User: The target is a bacterial VRR-NUC domain-containing protein.

Target sequence: MTPEGKVKKQVKKILDDIGAYHFSPMTAGFGRSGVPDIIACVKGKFIGIECKAGKNEPTLLQKHNMKLINQSGGLSIVVNESNIEALLTLVKEI

Starting nanobody, numbered sequentially: EVQLVESGGGVVQPGGSLRLSCVASRIDLSADVMAWYRQTPGNQRDWLATILVSGRTFYADSVKGRFTVSRDNAKNTVYLQMNSLRPEDTALYYCRDLVDTYWGQGTLVTVSS

Computed backbone of the complex, before any changes:
Amino acid sequence: MTPEGKVKKQVKKILDDIGAYHFSPMTAGFGRSGVPDIIACVKGKFIGIECKAGKNEPTLLQKHNMKLINQSGGLSIVVNESNIEALLTLVKEI
Amino acid sequence: EVQLVESGGGVVQPGGSLRLSCVASRIDLSADVMAWYRQTPGNQRDWLATILVSGRTFYADSVKGRFTVSRDNAKNTVYLQMNSLRPEDTALYYCRDLVDTYWGQGTLVTVSS
Repeated sequence: MTPEGKVKKQVKKILDDIGAYHFSPMTAGFGRSGVPDIIACVKGKFIGIECKAGKNEPTLLQKHNMKLINQSGGLSIVVNESNIEALLTLVKEI
Repeated sequence: EVQLVESGGGVVQPGGSLRLSCVASRIDLSADVMAWYRQTPGNQRDWLATILVSGRTFYADSVKGRFTVSRDNAKNTVYLQMNSLRPEDTALYYCRDLVDTYWGQGTLVTVSS
């Protein structure tokens, strides 16, 4: 399992443990490009999580999509090994 | 180029207070989720606080009730008000953009009697 795959698995476990609806978008060339790795509904809030490992950064298109989600009243952030605690707190208290 | 610049660190006695600032240039923080972290030597950066675009805030248990994060979008600035400081709060403090993933250079806080 890749380092990024491990982050994604941890995020999914956090979402599962709180009973949140979530899925991993697959566009197959027909949908919006650069959407977050995981889309979730947590207590009615639209959440988009981009999973990265180490120093890897989102692409410009991924950043653009996350900002659009945030501007629309949702919550979208990058999660890596350094902020799993932050994510856990956010989803429990949102 | 994009920059996040922290300031306001210094030496303070236990029980004291400091206010940190994080000023951004070349990015507009109004659409970004912002966070504060700290780091001691030999350790990874620890998450402290997050502030959403809406202004809603979240804190790590270790600082809840003592630290307050706020933002001023007109000044493109995020703040960390630190109260009731303890020796274990001694660290290099960083702000971070959780969408564009930039880090600042850090500002040193030393809590010592």

All effects on binding discussed here, like the structures behind them, are computed rather than measured.

The first mutant is Arg96Gly, in the binder's CDR3. The arginine only grazes target Asn80 and Ser82. What happens?

Expert: Predicted affinity is lower. Glycine makes no lasting contact, and binder Ala31, Val33 and Leu52 lose contacts too, although Trp47 gains one. The arginine may help support the binding loops, which a flexible glycine could not do. The starting design remains the reference.

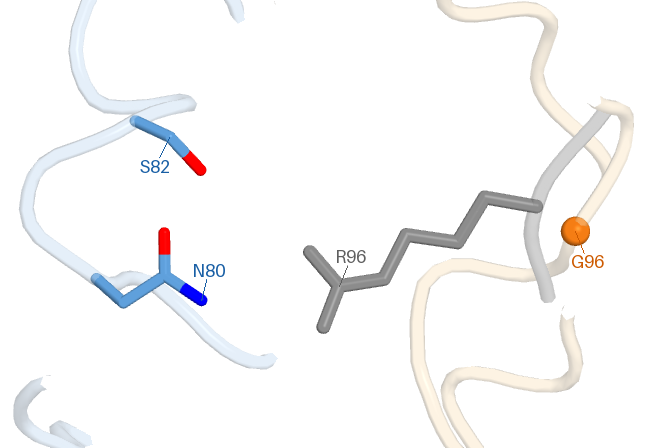
Arg96Gly near target Asn80 and Ser82, with the old side chain gray, the new one orange and target residues blue. Here and below, any dashes link polar atoms that lie close in one sampled model; only those that persist from model to model count as bonds in the text.

User: What about Phe58Leu in CDR2? The ring lies against target Leu90, Glu93 and Ile94.

Expert: This replacement is predicted to diminish binding. Leucine keeps Leu90 and Glu93 but no longer reaches Ile94, so it is probably too small to cover this largely hydrophobic patch.

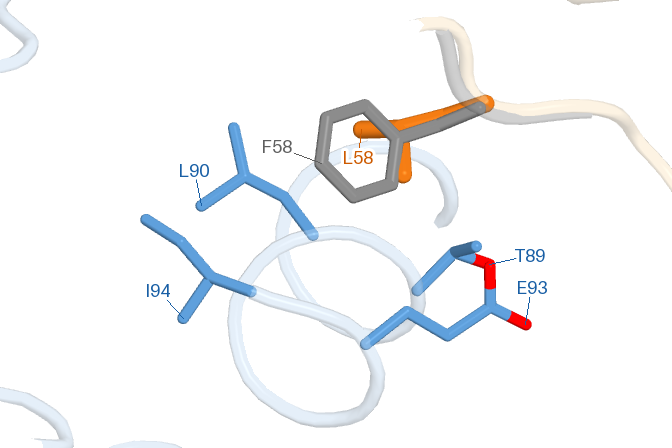
Phe58Leu with target Thr89, Leu90, Glu93 and Ile94.

User: In CDR3, Thr101 rests against target Pro58 and Val78. How does Thr101Lys fare?

Expert: Computed binding goes down sharply, and the mutant cannot be placed reliably on the target. A long, positive side chain may be hard to accommodate here, near target Lys52.

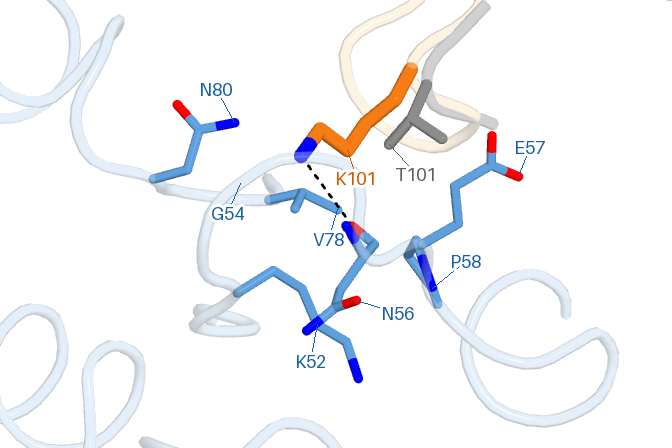
Thr101Lys with target residues including Lys52, Pro58 and Val78.

User: Next is Val53Pro in CDR2, where the valine touches target Asn70.

Expert: Predicted affinity falls. Proline has no steady partner, and in CDR1, Ala31 loses its contacts and Asp32 its salt bridge to target Lys67. Proline's constrained backbone may reshape CDR2 and disturb the neighboring loop.

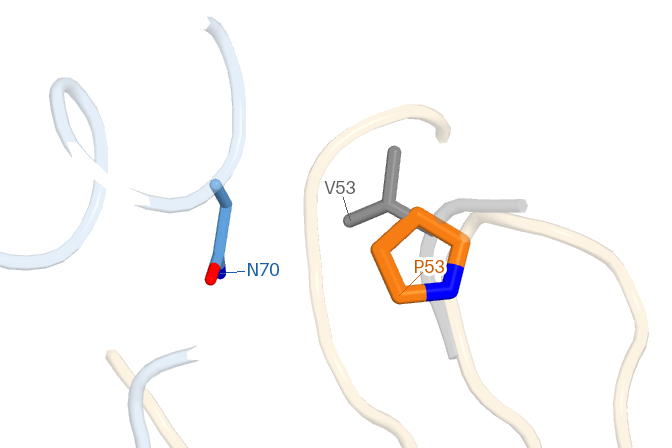
Val53Pro with target Asn70.

User: And Leu98Pro? This CDR3 leucine lies against target Ile77 and forms a backbone-to-backbone hydrogen bond with target Val78.

Expert: Predicted affinity is far lower, with no dependable model of the complex. Proline lacks an amide hydrogen and restricts the backbone, so it probably spoils the pairing with this target strand, along with the leucine's hydrophobic fit.

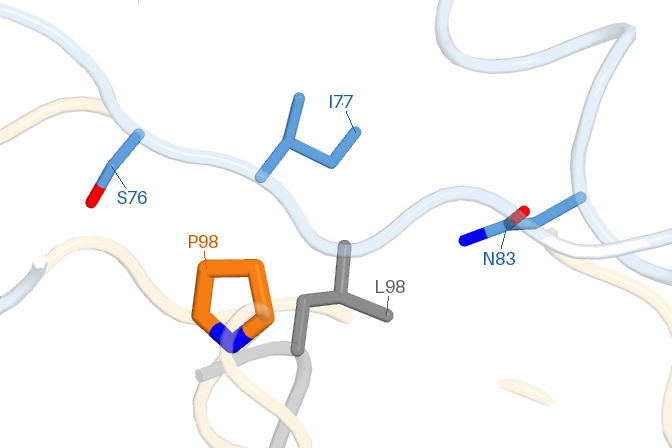
Leu98Pro with target Ser76, Ile77 and Asn83.

User: Its neighbor Val99 nestles against Met66 and Lys67 on a target helix. What does Val99Glu do?

Expert: It is predicted to diminish binding severely, and no trustworthy binding arrangement emerges. The nearby lysines might seem to invite an acid, but the site probably needs a compact nonpolar group against the methionine, and burying a charge is costly.

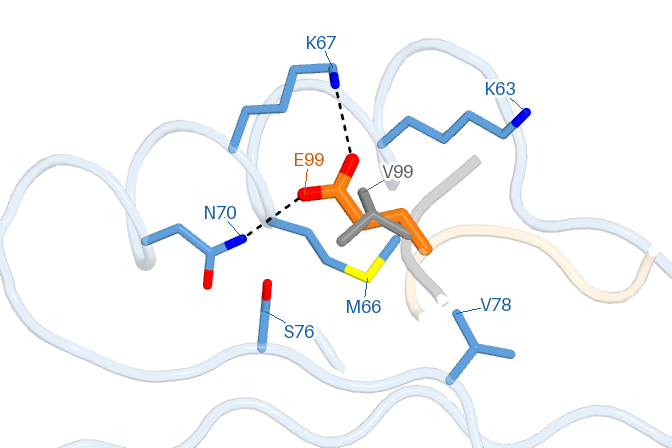
Val99Glu with target residues including Lys63, Met66 and Lys67.

User: Asp100 in CDR3 touches target Lys63, hydrogen-bonds to it through its own backbone, and forms a salt bridge with target Lys67. What about Asp100Met?

Expert: Predicted affinity falls steeply. Methionine keeps both interactions with Lys63 but loses the salt bridge. That loss could matter, as could putting a long, greasy side chain beside two lysines; this mutant alone cannot separate the two.

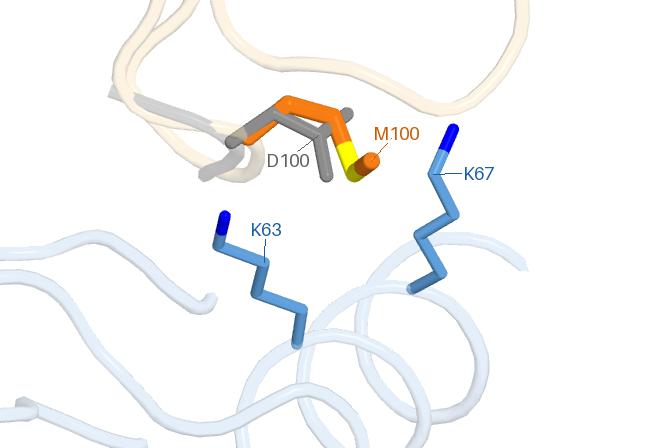
Asp100Met with target Lys63 and Lys67.

User: How about Asp100Ser, replacing that same link to target Lys63 and Lys67?

Expert: Computed binding goes up, and this mutant becomes the reference. Serine only brushes target Glu57, Pro58, Lys63 and Val78. Elsewhere, binder Arg96 gains hydrogen bonds to target Asn80 and Ser82, and the Ala31 backbone gains one to target Asn70, while Thr101 loses some packing.

The salt bridge is therefore dispensable, which points to methionine's bulk or greasiness as its problem. A small polar residue may let the loop settle more favorably.

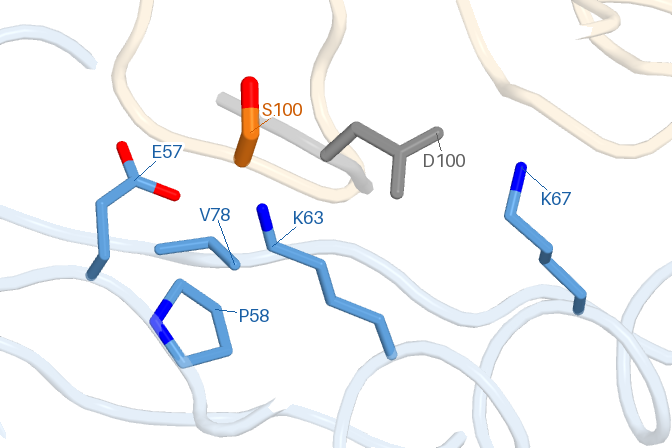
Asp100Ser with target Glu57, Pro58, Lys63, Lys67 and Val78.

User: Ala31 in CDR1 now has that backbone bond to target Asn70, and touches target Lys67 and Gln71. What does Ala31Pro give?

Expert: Predicted affinity is lower. Proline holds none of those contacts, and binder Val53 also comes away from Asn70. The rigid ring probably bends CDR1 out of the shape that fits this helix.

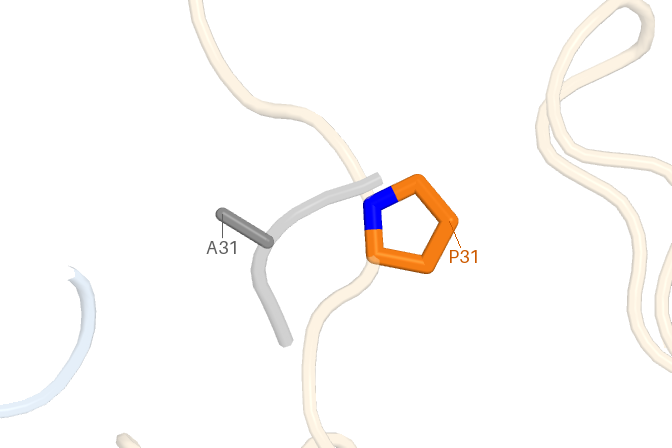
Ala31Pro, with the old binder laid onto the new pose and no target residue close enough to draw.

User: Tyr102 in CDR3 leans on target Glu57 and hydrogen-bonds to it through the binder backbone. What happens with Tyr102Asn?

Expert: Computed binding goes down. Asparagine hardly reaches Glu57, and binder Val99 loses contact with target Lys63 and Lys67. The broad aromatic ring may help hold CDR3 in position.

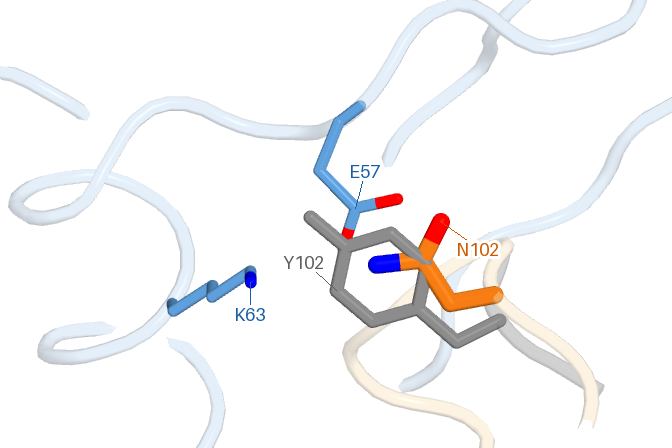
Tyr102Asn with target Glu57 and Lys63.

User: Back at Phe58, still against target Leu90, Glu93 and Ile94, what about Phe58Arg?

Expert: Predicted affinity is much lower. Arginine touches Leu90 and Glu93 and hydrogen-bonds to the Glu93 backbone, but binder Arg56 loses its own bond to that backbone. Like leucine, the new residue misses Ile94. This suggests the patch needs broad nonpolar coverage more than a charge complementary to Glu93.

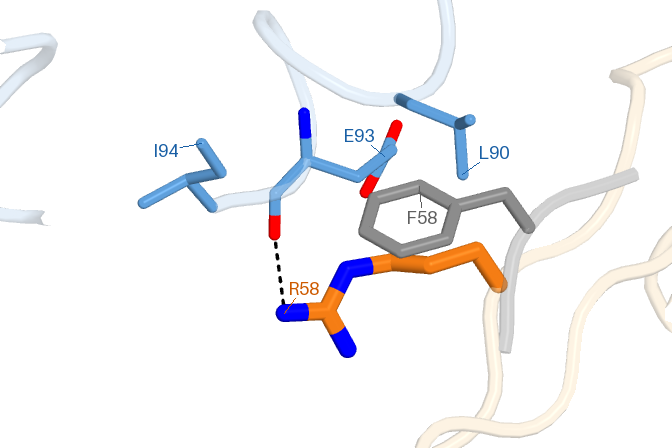
Phe58Arg with target Leu90, Glu93 and Ile94.

User: Arg56 in CDR2 hydrogen-bonds to the backbone of target Glu93 and Ile94, and lies along Ile94. How does Arg56His compare?

Expert: Predicted affinity is about the same, so the reference stays. Histidine makes only glancing contact with those two residues. Hydrogen bonds at the target's chain end are probably exposed to water and worth little.

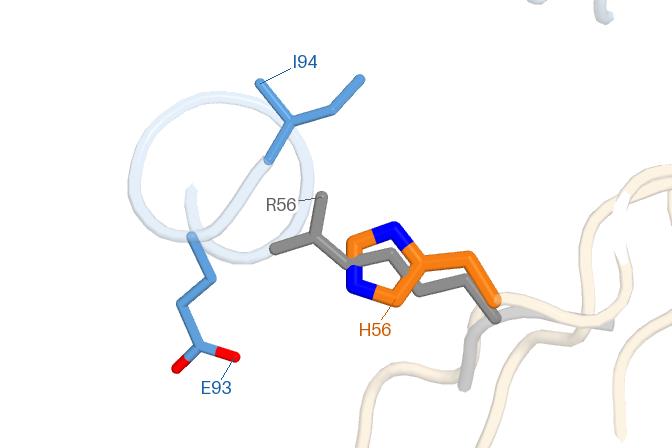
Arg56His with target Glu93 and Ile94.

User: Then there is Tyr59Arg in CDR2. The tyrosine scarcely meets target Thr89.

Expert: This replacement is predicted to boost binding, and it joins Asp100Ser in the reference. Arginine is just as marginal at Thr89. Farther away, binder Thr101 gains contact with target Val78 but loses hydrogen bonds to target Lys55 and Glu57, and binder Arg96 loses its bond to target Asn80. The contacts do not explain the gain.

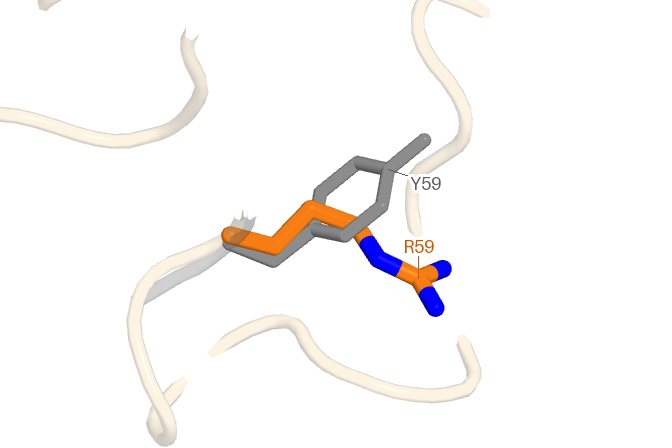
Tyr59Arg, with no target residue close enough to draw.

User: What does Ala31Pro do in this new reference? The alanine still touches target Lys67 and Gln71 and bonds to Asn70.

Expert: Predicted affinity falls, this time by a large margin. Again proline has no stable contact, and binder Val53 loses target Asn70. Binder Asp32 picks up a hydrogen bond to Asn70, apparently too little to compensate. Both backgrounds suggest that this loop tolerates proline poorly here.

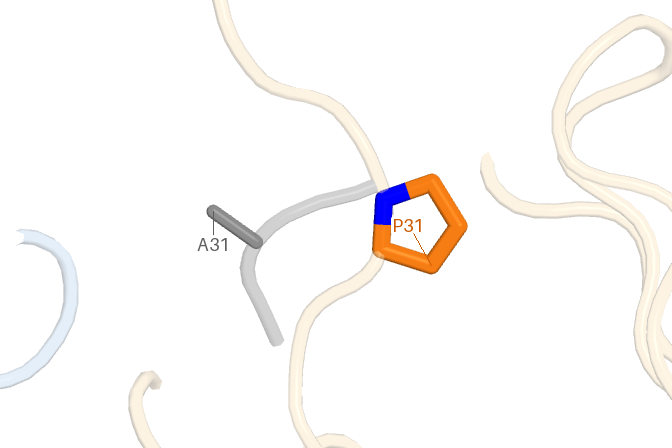
Ala31Pro in the Tyr59Arg background, with the old binder laid onto the new pose and no target residue close enough to draw.

User: And Leu98Lys, where the leucine contacts target Ile77 and pairs with the Val78 backbone?

Expert: Computed binding goes down heavily, leaving no credible bound structure. Unlike proline, lysine can still make ordinary backbone hydrogen bonds, so the side chain seems to matter too. A charged group is probably a poor partner for Ile77.

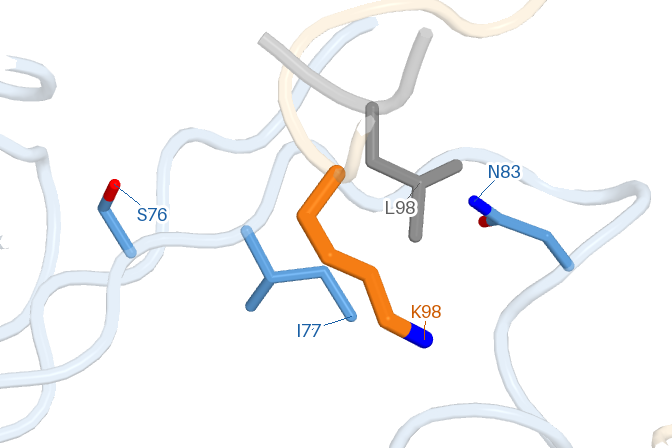
Leu98Lys with target Ser76, Ile77 and Asn83.

User: What about Thr101Asn? The threonine sits against target Pro58 and Val78.

Expert: Predicted affinity rises, and the replacement is carried into the reference. Asparagine keeps Val78 and hydrogen-bonds to the backbone of target Gly54 and Asn56. Binder Arg96 trades its bond to target Ser82 for one to Asn80, and framework Arg45 comes close to the like-charged target Lys55. A short, neutral amide seems to match this target loop's backbone in a way the long, charged lysine could not.

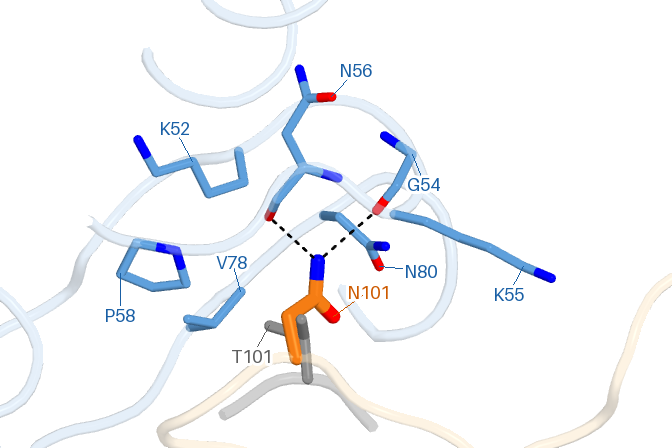
Thr101Asn with target residues including Gly54, Asn56, Pro58 and Val78.

User: Val99 now touches target Lys63, Met66 and Lys67. What happens with Val99His?

Expert: It is predicted to diminish binding greatly, and the binder's placement becomes uncertain. Histidine, like glutamate, is larger and more polar than valine, which supports the idea of a tight, nonpolar site.

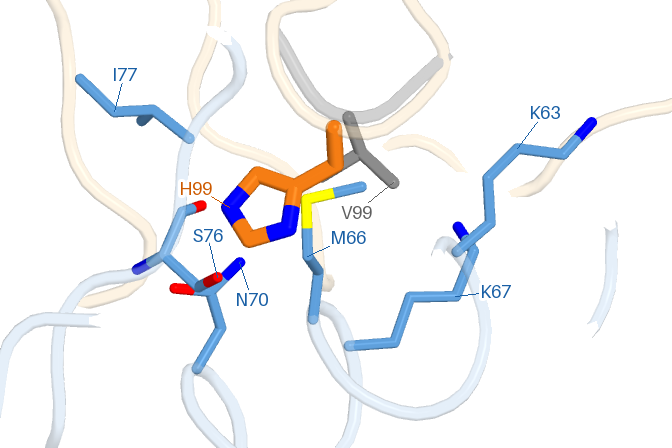
Val99His laid onto the earlier design's pose, with target residues including Lys63, Met66 and Lys67.

User: And Val53Ala, at the CDR2 contact with target Asn70?

Expert: Computed binding is essentially unchanged, and the reference keeps valine. Alanine only skims Asn70, so that side-chain contact seems to contribute little. Proline's penalty here more likely came from its effect on the backbone.

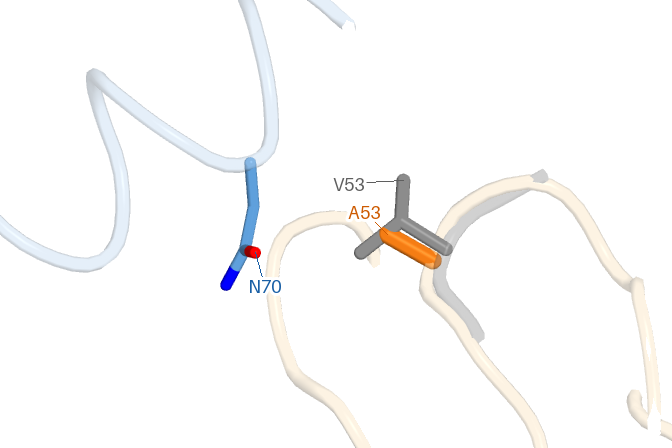
Val53Ala with target Asn70.

User: Which design comes out best overall, and what does this target want from a binder?

Expert: The best design combines Tyr59Arg, Asp100Ser and Thr101Asn. Its predicted affinity is far higher than the start's, and its interface is modelled with confidence.

Final sequence: EVQLVESGGGVVQPGGSLRLSCVASRIDLSADVMAWYRQTPGNQRDWLATILVSGRTFRADSVKGRFTVSRDNAKNTVYLQMNSLRPEDTALYYCRDLVSNYWGQGTLVTVSS

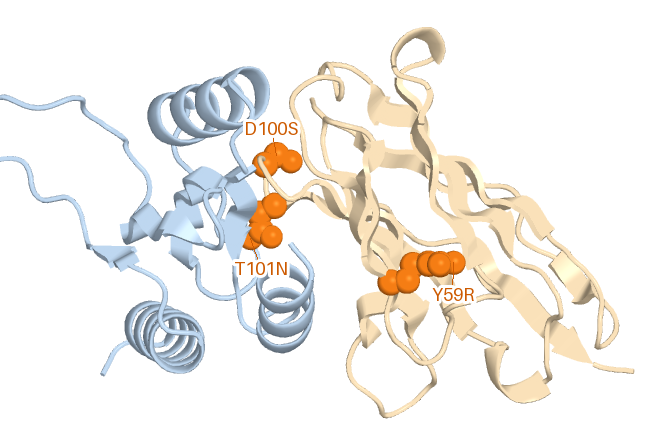
The final complex, with the target pale blue, the binder pale orange and side chains that differ from the start as orange spheres.

The predictions favor a hydrophobic center in CDR3. Binder Leu98 covers target Ile77 and pairs with the Val78 backbone, while the compact Val99 fits against target Lys63, Met66 and Lys67. In CDR2, they favor the aromatic Phe58 spanning target Leu90, Glu93 and Ile94.

Beside that center, short polar side chains do best in the models: serine at binder position 100, and asparagine at 101 to bond with the target's loop backbone. The predictions also favor keeping binder Tyr102 against target Glu57, Arg96 by target Asn80, and Ala31 against the helix bearing target Asn70. Arginine is preferred at binder position 59 for unclear reasons, while 53 accepts alanine and 56 accepts histidine.

In the binder, the predictions argue against proline at 31, 53 or 98, glycine at 96, charged residues at 58, 98 or 99, and bulkier side chains such as histidine at 99, methionine at 100 or lysine at 101.